Scientist: The target is the major exported protein from Planctomycetaceae, with this sequence: MAADILLKIEGVEGDSKTDGHEGEIDILSASLGATNPSSRAYGGGAGTAKVNVHDLVITKRADKASPTFFLKTCEGTHYDSATLVFRKAGGDGGPVEYMKYEMTHVFVSSWQQSGGGNQFAMENVSLSFEKLKVTFTGQDDAGAATEPVETEWDIAANKKP

The starting minibinder is: MLYFVELRDRRTGEPVQHAIVNGDERDAEAFADEARRRHPGLDVEYEPIDPDDEGHMRRVMRYIAAVMEYRLRHR

This is the structural model for those sequences.
């Protein structure tokens, strides 16, 4: 089956055989958000309970990109861009790409492999970024793309002086 | 099939995290169960993504935006 979530990172080669996305990375899940680590032991009123903003976390099977992610985590090298594409099976026109996340100035902040022995290996990869744009594109009754809805965030906007 | 997962602060109801899971309902439930185990202070719900339902997708987009706003507010 063609993958429904695909990740493209400039300069990173994966194993995807999905038509139109050959050599990209098949993704099983993607998660983004923050947690509040200080809610556990120390409630201390005015204490600065700072939320841990975590990176985009993806889950993938081991593939050709795995050694590259491991190496780049160790090196701290950034990539100019990364794109997640979310797809569904389409009618006559093939799969429909209805949503994407476009990230700018991407770092691999962690790479973790898990799984039993030598069998199937699953990997968690954390990606930090400075900008994120999320776009949804719908379809009308004839299957044509409608006006996209998009929102963009520039996380690095406050880094000057 | 893709599932949209909402993770909210149990005390405040704030949208603190989202996930998109590729699989069937069992995969989404497994993701949600793991998230609840690791973060007992979160309420976790999921639903299938219906990209042909623009109302549903606008709600998804609003949730993602709320998570990003929460993230920026607390960085």
């Amino acid at each position: 089956m063609a993958a429904d979530i695909l990740l493209k990172i400039e300069g990173v080669e994966g194993d995807s055989k999905t038509d139109g996305h050959e050599g990209e990375i098949d993704i099983l899940s993607a998660s983004l958000g923050a947690t509040n680590p200080s809610s556990r032991a120390y409630g201390g009123g005015a204490g600065t309970a700072k939320v841990n903003v975590h990176d985009l976390v993806i889950t993938k099977r081991a593939d050709k990109a795995s050694p590259t992610f491991f190496l780049k985590t160790c090196e701290g090298t950034h990539y100019d861009s990364a794109t997640l594409v979310f797809r569904k099976a389409g009618g006559d026109g093939g799969p429909v790409e209805y949503m994407k996340y476009e990230m700018t100035h991407v770092f691999v902040s962690s790479w973790q492999q898990s799984g039993g022995g030598n069998q199937f290996a699953m990997e968690n990869v954390s990606l930090s970024f400075e900008k994120l744009k999320v776009t949804f594109t719908g379809q009308d009754d004839a299957g044509a793309a409608t006006e996209p809805v998009e929102t963009e965030w520039d996380i690095a906007a406050n880094k000057k002086p | 099939m893709l599932y949209f997962v909402e993770l909210r602060d149990r005390r405040t109801g704030e949208p603190v995290q989202h996930a998109i899971v590729n699989g069937d309902e069992r995969d989404a439930e497994a993701f949600a169960d793991e998230a609840r185990r690791r973060h007992p202070g979160l309420d976790v719900e999921y639903e299938p993504i219906d990209p042909d339902d623009e109302g549903h997708m606008r709600r998804v987009m609003r949730y993602i935006a709320a998570v990003m706003e929460y993230r920026l507010r607390h960085r």

All structures and binding effects here are computed predictions, not experimental measurements.

What does P51W do in the binder?

Colleague: It is predicted to be neutral. In a binder loop, Pro51 rests against the target's Lys88 and Tyr98. Tryptophan also reaches the target's Phe86, Met99 and Phe136, but binder residues Ile49 and Met57 lose contact with Tyr98. The gains and losses may cancel, and the starting design remains the current lead.

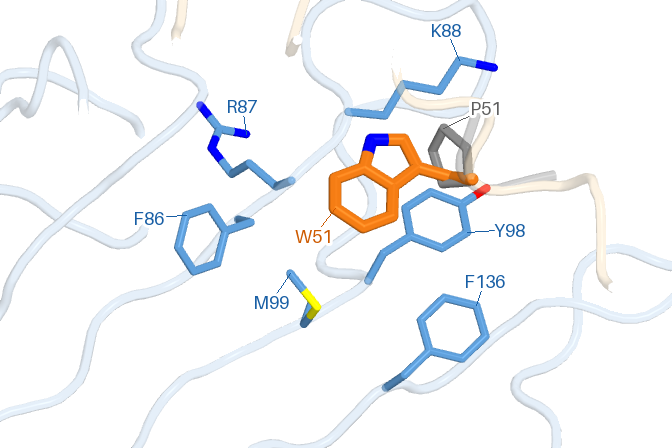
P51W is shown near target Phe86, Lys88, Tyr98 and Phe136, with the old side chain gray, the new one orange and target residues blue. Throughout, dashed lines are the polar contacts of just the one model drawn; the text follows the consensus of the predictions, so the two can differ.

Scientist: What about Q17A, in the binder's second strand?

Colleague: The prediction is that it is harmless, though it offers no gain and is not kept. Gln17 hydrogen bonds to target Ser31 and touches Gly33 and His54, whereas alanine retains only the Gly33 contact. That suggests the glutamine side chain contributes little overall.

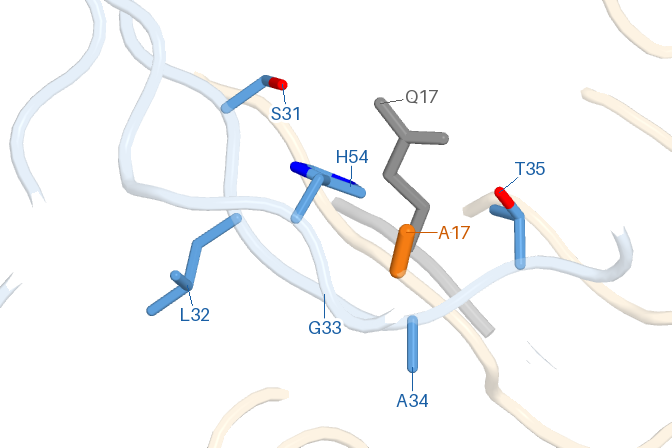
Q17A is shown with target Ser31, Gly33 and His54.

Scientist: And Q17R at the same position?

Colleague: This mutant comes out far ahead in the prediction and becomes the current lead. Arginine keeps the hydrogen bond to target Ser31 and adds bonds to the target backbone at Ser31, Gly33, Ala34, His54 and Asp55. Its long side chain ends in a guanidinium group, a good donor for backbone carbonyls. That network probably outweighs the contacts lost by binder Tyr70 and Arg71.

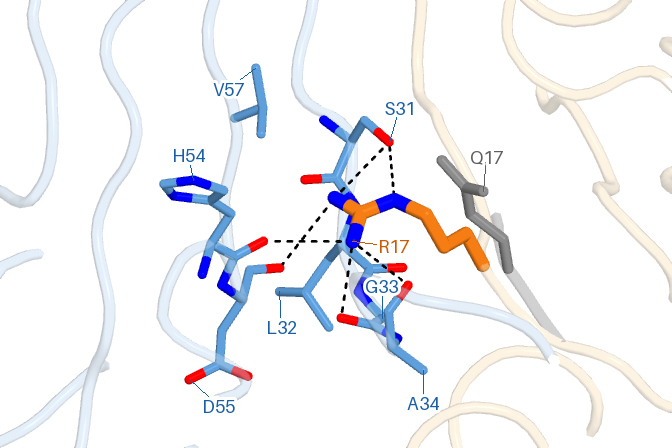
Q17R is shown among target Ser31, Gly33, Ala34, His54 and Asp55.

Scientist: With Arg17 in place, how does A19R fare?

Colleague: It is predicted to be strongly deleterious, so alanine stays. Binder Ala19 lies against target Ser31, on the same face of the strand as Arg17. The new arginine hydrogen bonds to target Ser29, but Arg17 loses its packing against Ser31 and its bonds to the Ser31 and His54 backbone. The larger neighbor seems to crowd it.

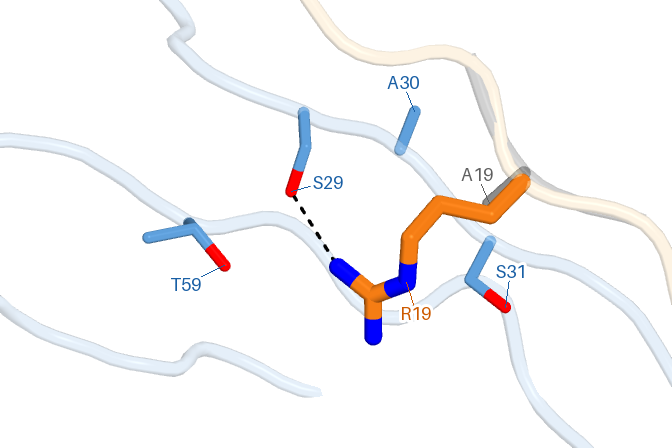
A19R is shown beside target Ser29, Ala30 and Ser31.

Scientist: What happens with L42I, in the binder's third strand?

Colleague: The mutant comes out level with the current lead in the prediction and is set aside. Leu42 sits against target Pro37, while isoleucine only grazes Pro37 and Ser38. Close packing here appears to matter little.

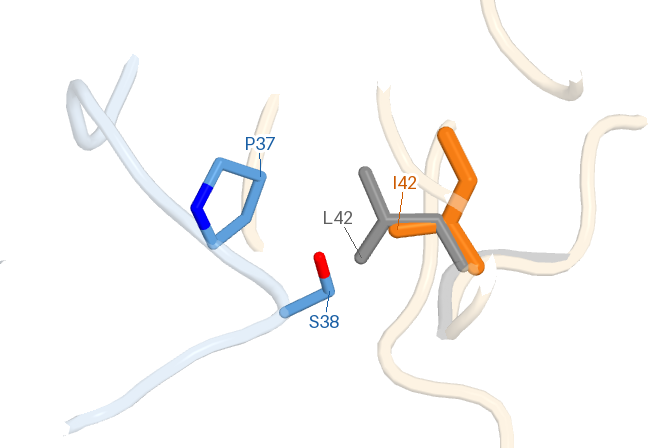
L42I is shown with target Pro37 and Ser38.

Scientist: How about P40F, in the nearby binder loop?

Colleague: It is predicted to be neutral and is not carried forward. Proline has no lasting contact with the target, and phenylalanine merely brushes target Ser38, so the ring presumably finds little surface to bury itself against.

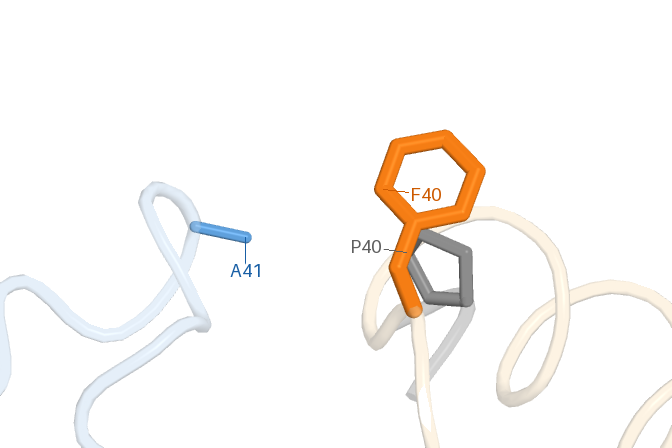
P40F is shown near target Ala41.

Scientist: Back on the second strand, what does H18Y do?

Colleague: It is predicted to destabilize the complex greatly, and histidine is retained. Both residues make backbone hydrogen bonds with target Ser31 and Leu32, lie against Leu32 and Tyr101, and hydrogen bond to Tyr101, so their own contacts do not explain the drop. Elsewhere, binder Ile64 loses target Tyr101, binder Met68 loses target Ile155, and Arg17 loses its bond to target His54. Perhaps the larger ring disturbs the surrounding fit.

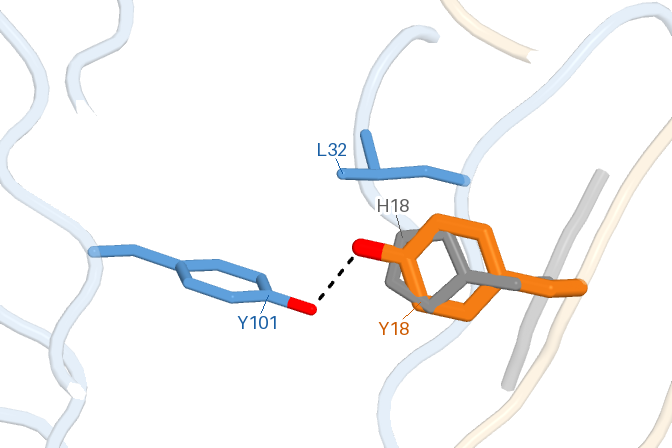
H18Y is shown against target Leu32 and Tyr101.

Scientist: What is the outcome for L42M?

Colleague: Like isoleucine, methionine is predicted to be harmless here, and the current lead is unchanged. It gives up leucine's contact with target Pro37 and only skims Asn36, which again suggests that this position contributes little.

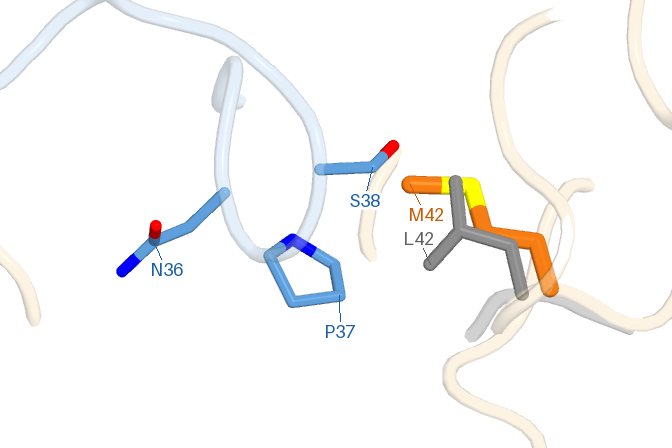
L42M is shown with target Asn36, Pro37 and Ser38.

Scientist: And R17I?

Colleague: That mutant comes out behind in the prediction, so Arg17 stays. Isoleucine touches target Gly33 and Thr35, but its hydrocarbon side chain cannot form any of arginine's hydrogen bonds. Binder His18 also loses its backbone bond to target Ser31. This site seems to reward a long hydrogen bond donor more than hydrophobic packing.

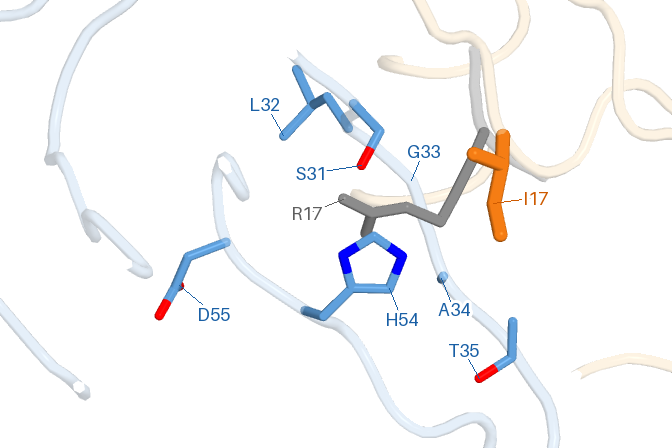
R17I is shown among target Ser31, Gly33, Thr35, His54 and Asp55.

Scientist: What does R71M do in the binder's second helix?

Colleague: Its predicted effect is neutral, and it is not adopted. Arg71 touches target Ala34 and forms a salt bridge with Asp55, whereas methionine lies against Gly33 and His54. Binder Arg17 takes up a salt bridge with Asp55, which may compensate. Arg17 also loses its bond to the His54 backbone, so that loss need not be costly.

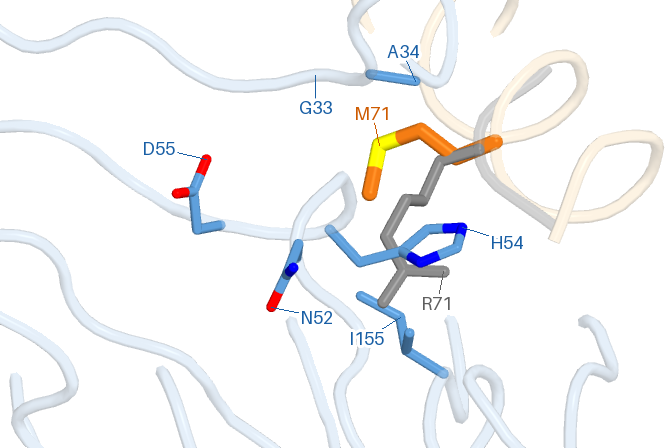
R71M is shown with target Gly33, Ala34, His54 and Asp55.

Scientist: How does the loop mutation D52F compare?

Colleague: It is predicted to be neither helpful nor harmful, so aspartate remains. Binder Asp52 forms a salt bridge with target Lys88, while phenylalanine leans on Lys88, Val96 and Gln139. The new packing may roughly repay the lost charge pair.

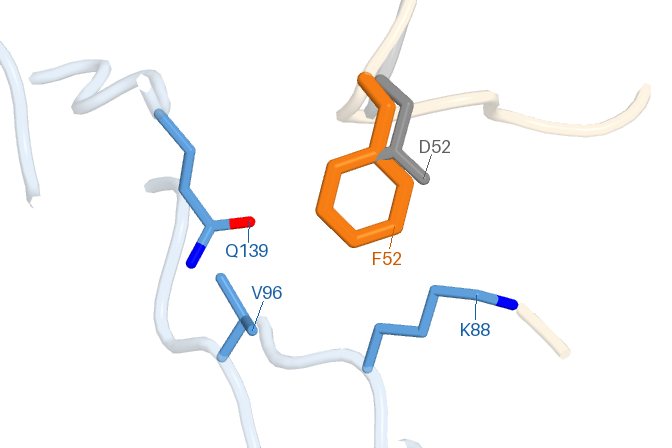
D52F is shown near target Lys88, Val96 and Gln139.

Scientist: What about A19F, on the second strand?

Colleague: It comes out far behind in the prediction and is dropped. Phenylalanine contacts target Ser31 as alanine does, but binder Arg17 loses its packing against target Ser31 and Leu32 and its bond to the Ser31 backbone. Since charged and aromatic replacements both unsettle Arg17, size is the likely problem.

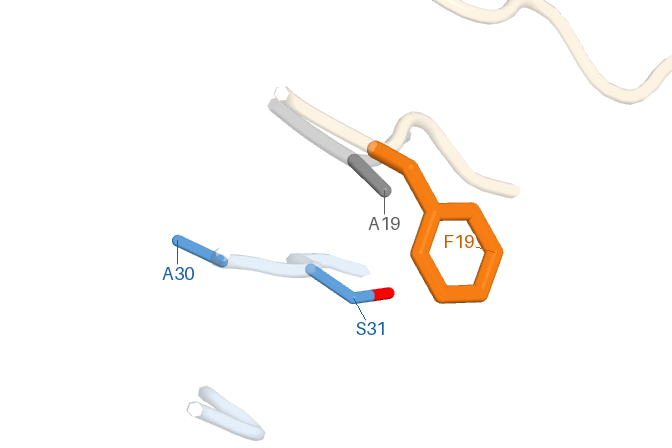
A19F is shown beside target Ala30 and Ser31.

Scientist: What follows from Y70M, in the second helix?

Colleague: It is predicted to be harmful, so tyrosine is kept. Binder Tyr70 rests on target Ala34, whereas methionine finds no consistent partner. Binder Arg75 also loses target Asn158, and Arg17 its bond to target His54. The rigid ring may hold this edge of the interface better than a flexible chain.

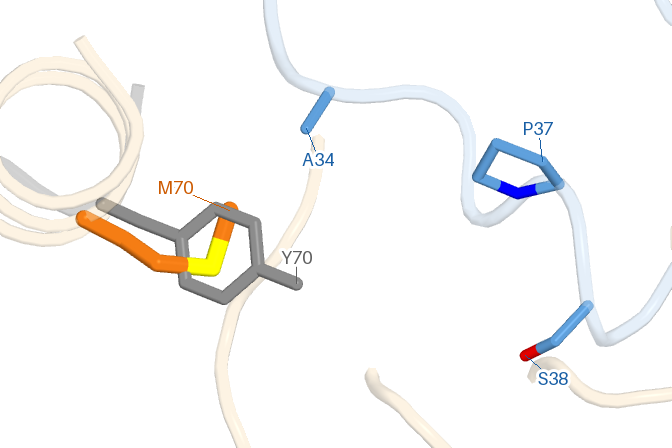
Y70M is shown with target Ala34, Pro37 and Ser38.

Scientist: And R11V, in a binder loop?

Colleague: The prediction is neutral, leaving the current lead as it is. Binder Arg11 sits near another positive charge, target Arg40. Valine removes that pairing but makes no stable contact of its own. Any repulsion is probably weak, perhaps because water screens it.

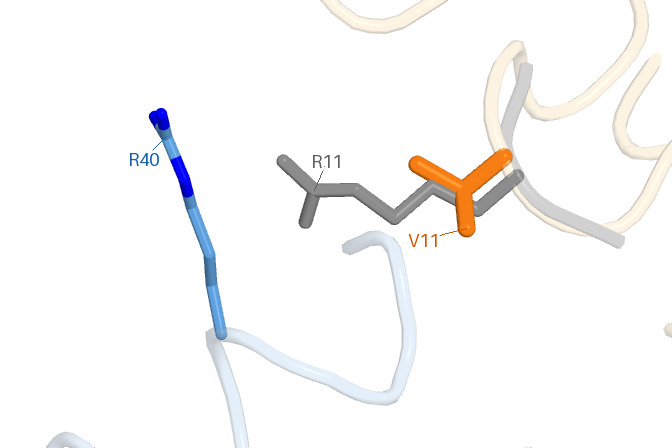
R11V is shown near target Arg40.

Scientist: How does I64W fare in the second helix?

Colleague: It is predicted to be highly deleterious and is discarded. Binder Ile64 fits against target Tyr101 and Val134. Tryptophan additionally reaches Leu32, Leu132 and Trp153 and hydrogen bonds to Tyr101. However, binder Ala65 loses target Trp153, binder Met68 loses target Ile155, and Arg17 loses its bond to target His54. The bulky ring may gain its contacts by wedging the helix out of place.

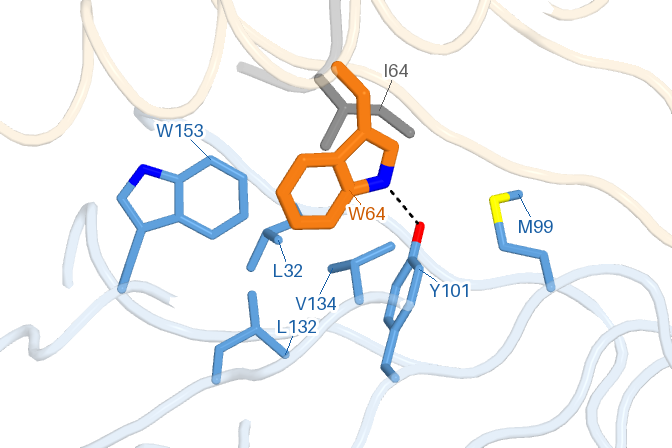
I64W is shown among target Leu32, Tyr101, Leu132, Val134 and Trp153.

Scientist: What does H39L do?

Colleague: It is predicted to destabilize the complex, so histidine stays. In the current lead, this binder loop residue has no persistent target contact, and leucine only brushes target Thr35. Binder Arg71 loses target Ala34, but that also happens in the neutral L42I mutant. The contacts do not explain this result.

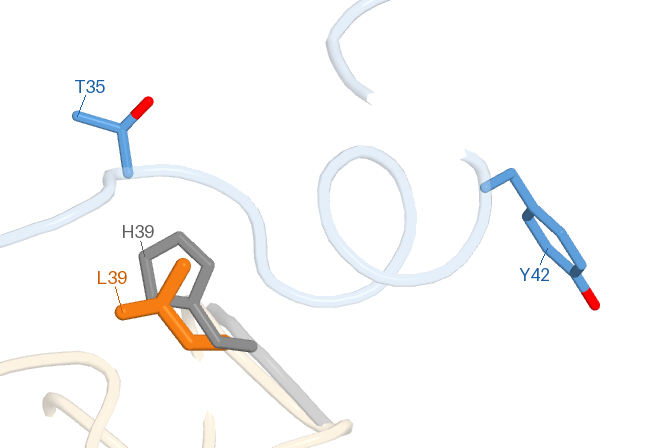
H39L is shown with target Thr35 and Tyr42.

Scientist: What about L2H, in the binder's first strand?

Colleague: It is predicted to be beneficial, and this mutant becomes the current lead. Leu2 lies against target Ile5 and Phe86. Histidine keeps those contacts, adds Ala3 and Tyr98, and hydrogen bonds to Tyr98 and the backbone of target Asp4. Its flat, polar ring seems to suit a spot where hydrophobic surface borders polar groups, despite losses elsewhere, such as binder Ile64's contact with target Val134.

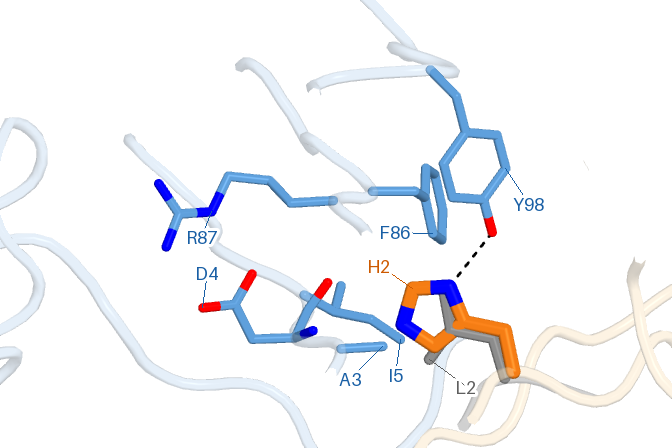
L2H is shown with target Ala3, Asp4, Ile5, Phe86 and Tyr98.

Scientist: With His2 and Arg17 in place, how does M68F compare?

Colleague: It comes out behind in the prediction and is not kept. From the second helix, both side chains reach target Leu32, Leu132, Trp153 and Ile155. With phenylalanine, though, binder Arg17 loses its bonds to the target backbone at His54 and Asp55, and binder Ile64 trades target Met99 for Val134. Flexible methionine may fill this patch with less disturbance to its neighbors.

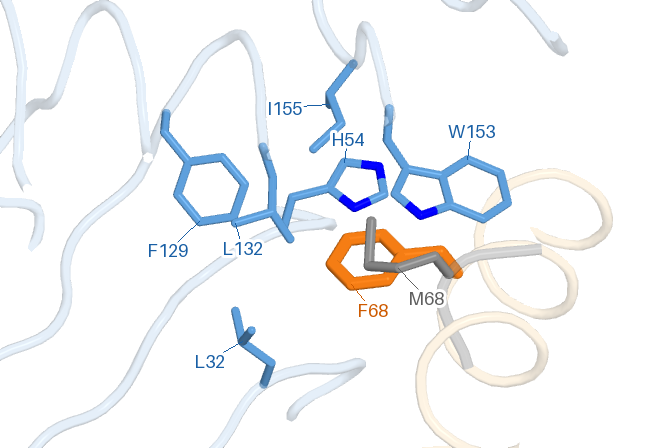
M68F is shown among target Leu32, Leu132, Trp153 and Ile155.

Scientist: Which design is best overall?

Colleague: The one carrying Q17R and L2H, which comes out far ahead of the start and has a confidently predicted interface. Its sequence is: MHYFVELRDRRTGEPVRHAIVNGDERDAEAFADEARRRHPGLDVEYEPIDPDDEGHMRRVMRYIAAVMEYRLRHR

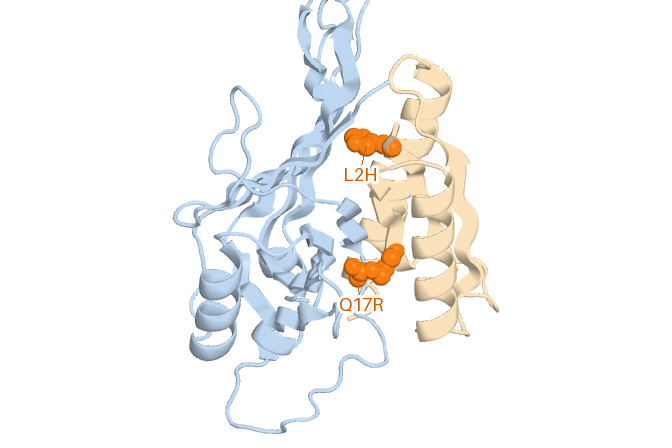
The whole complex is shown with the target pale blue, the binder pale orange and the side chains from L2H and Q17R as orange spheres.

Scientist: So what does this target want from a binder?

Colleague: The predictions favor a strand paired with the target's backbone, in which binder Val16, His18, Ile20 and Asn22 bond to target Ala34, Leu32, Ala30 and Leu28, respectively. On the binder, they favor a long hydrogen bond donor, arginine, at position 17, a small residue at 19, and histidine over tyrosine at 18. At position 2, they favor histidine, which both packs and hydrogen bonds.

The binder's second helix covers the hydrophobic surface around target Leu32, Tyr101, Leu132 and Trp153. There, Ile64 and Met68 do better than the aromatic replacements tried, while Tyr70 does better than methionine. Binder positions 11, 40, 42, 51, 52 and 71 tolerate the mutations tried without gaining from them. The predictions argue against leucine at 39, against giving up Arg17, and above all against extra bulk at 18, 19 and 64, where larger side chains appear to cost their neighbors contacts.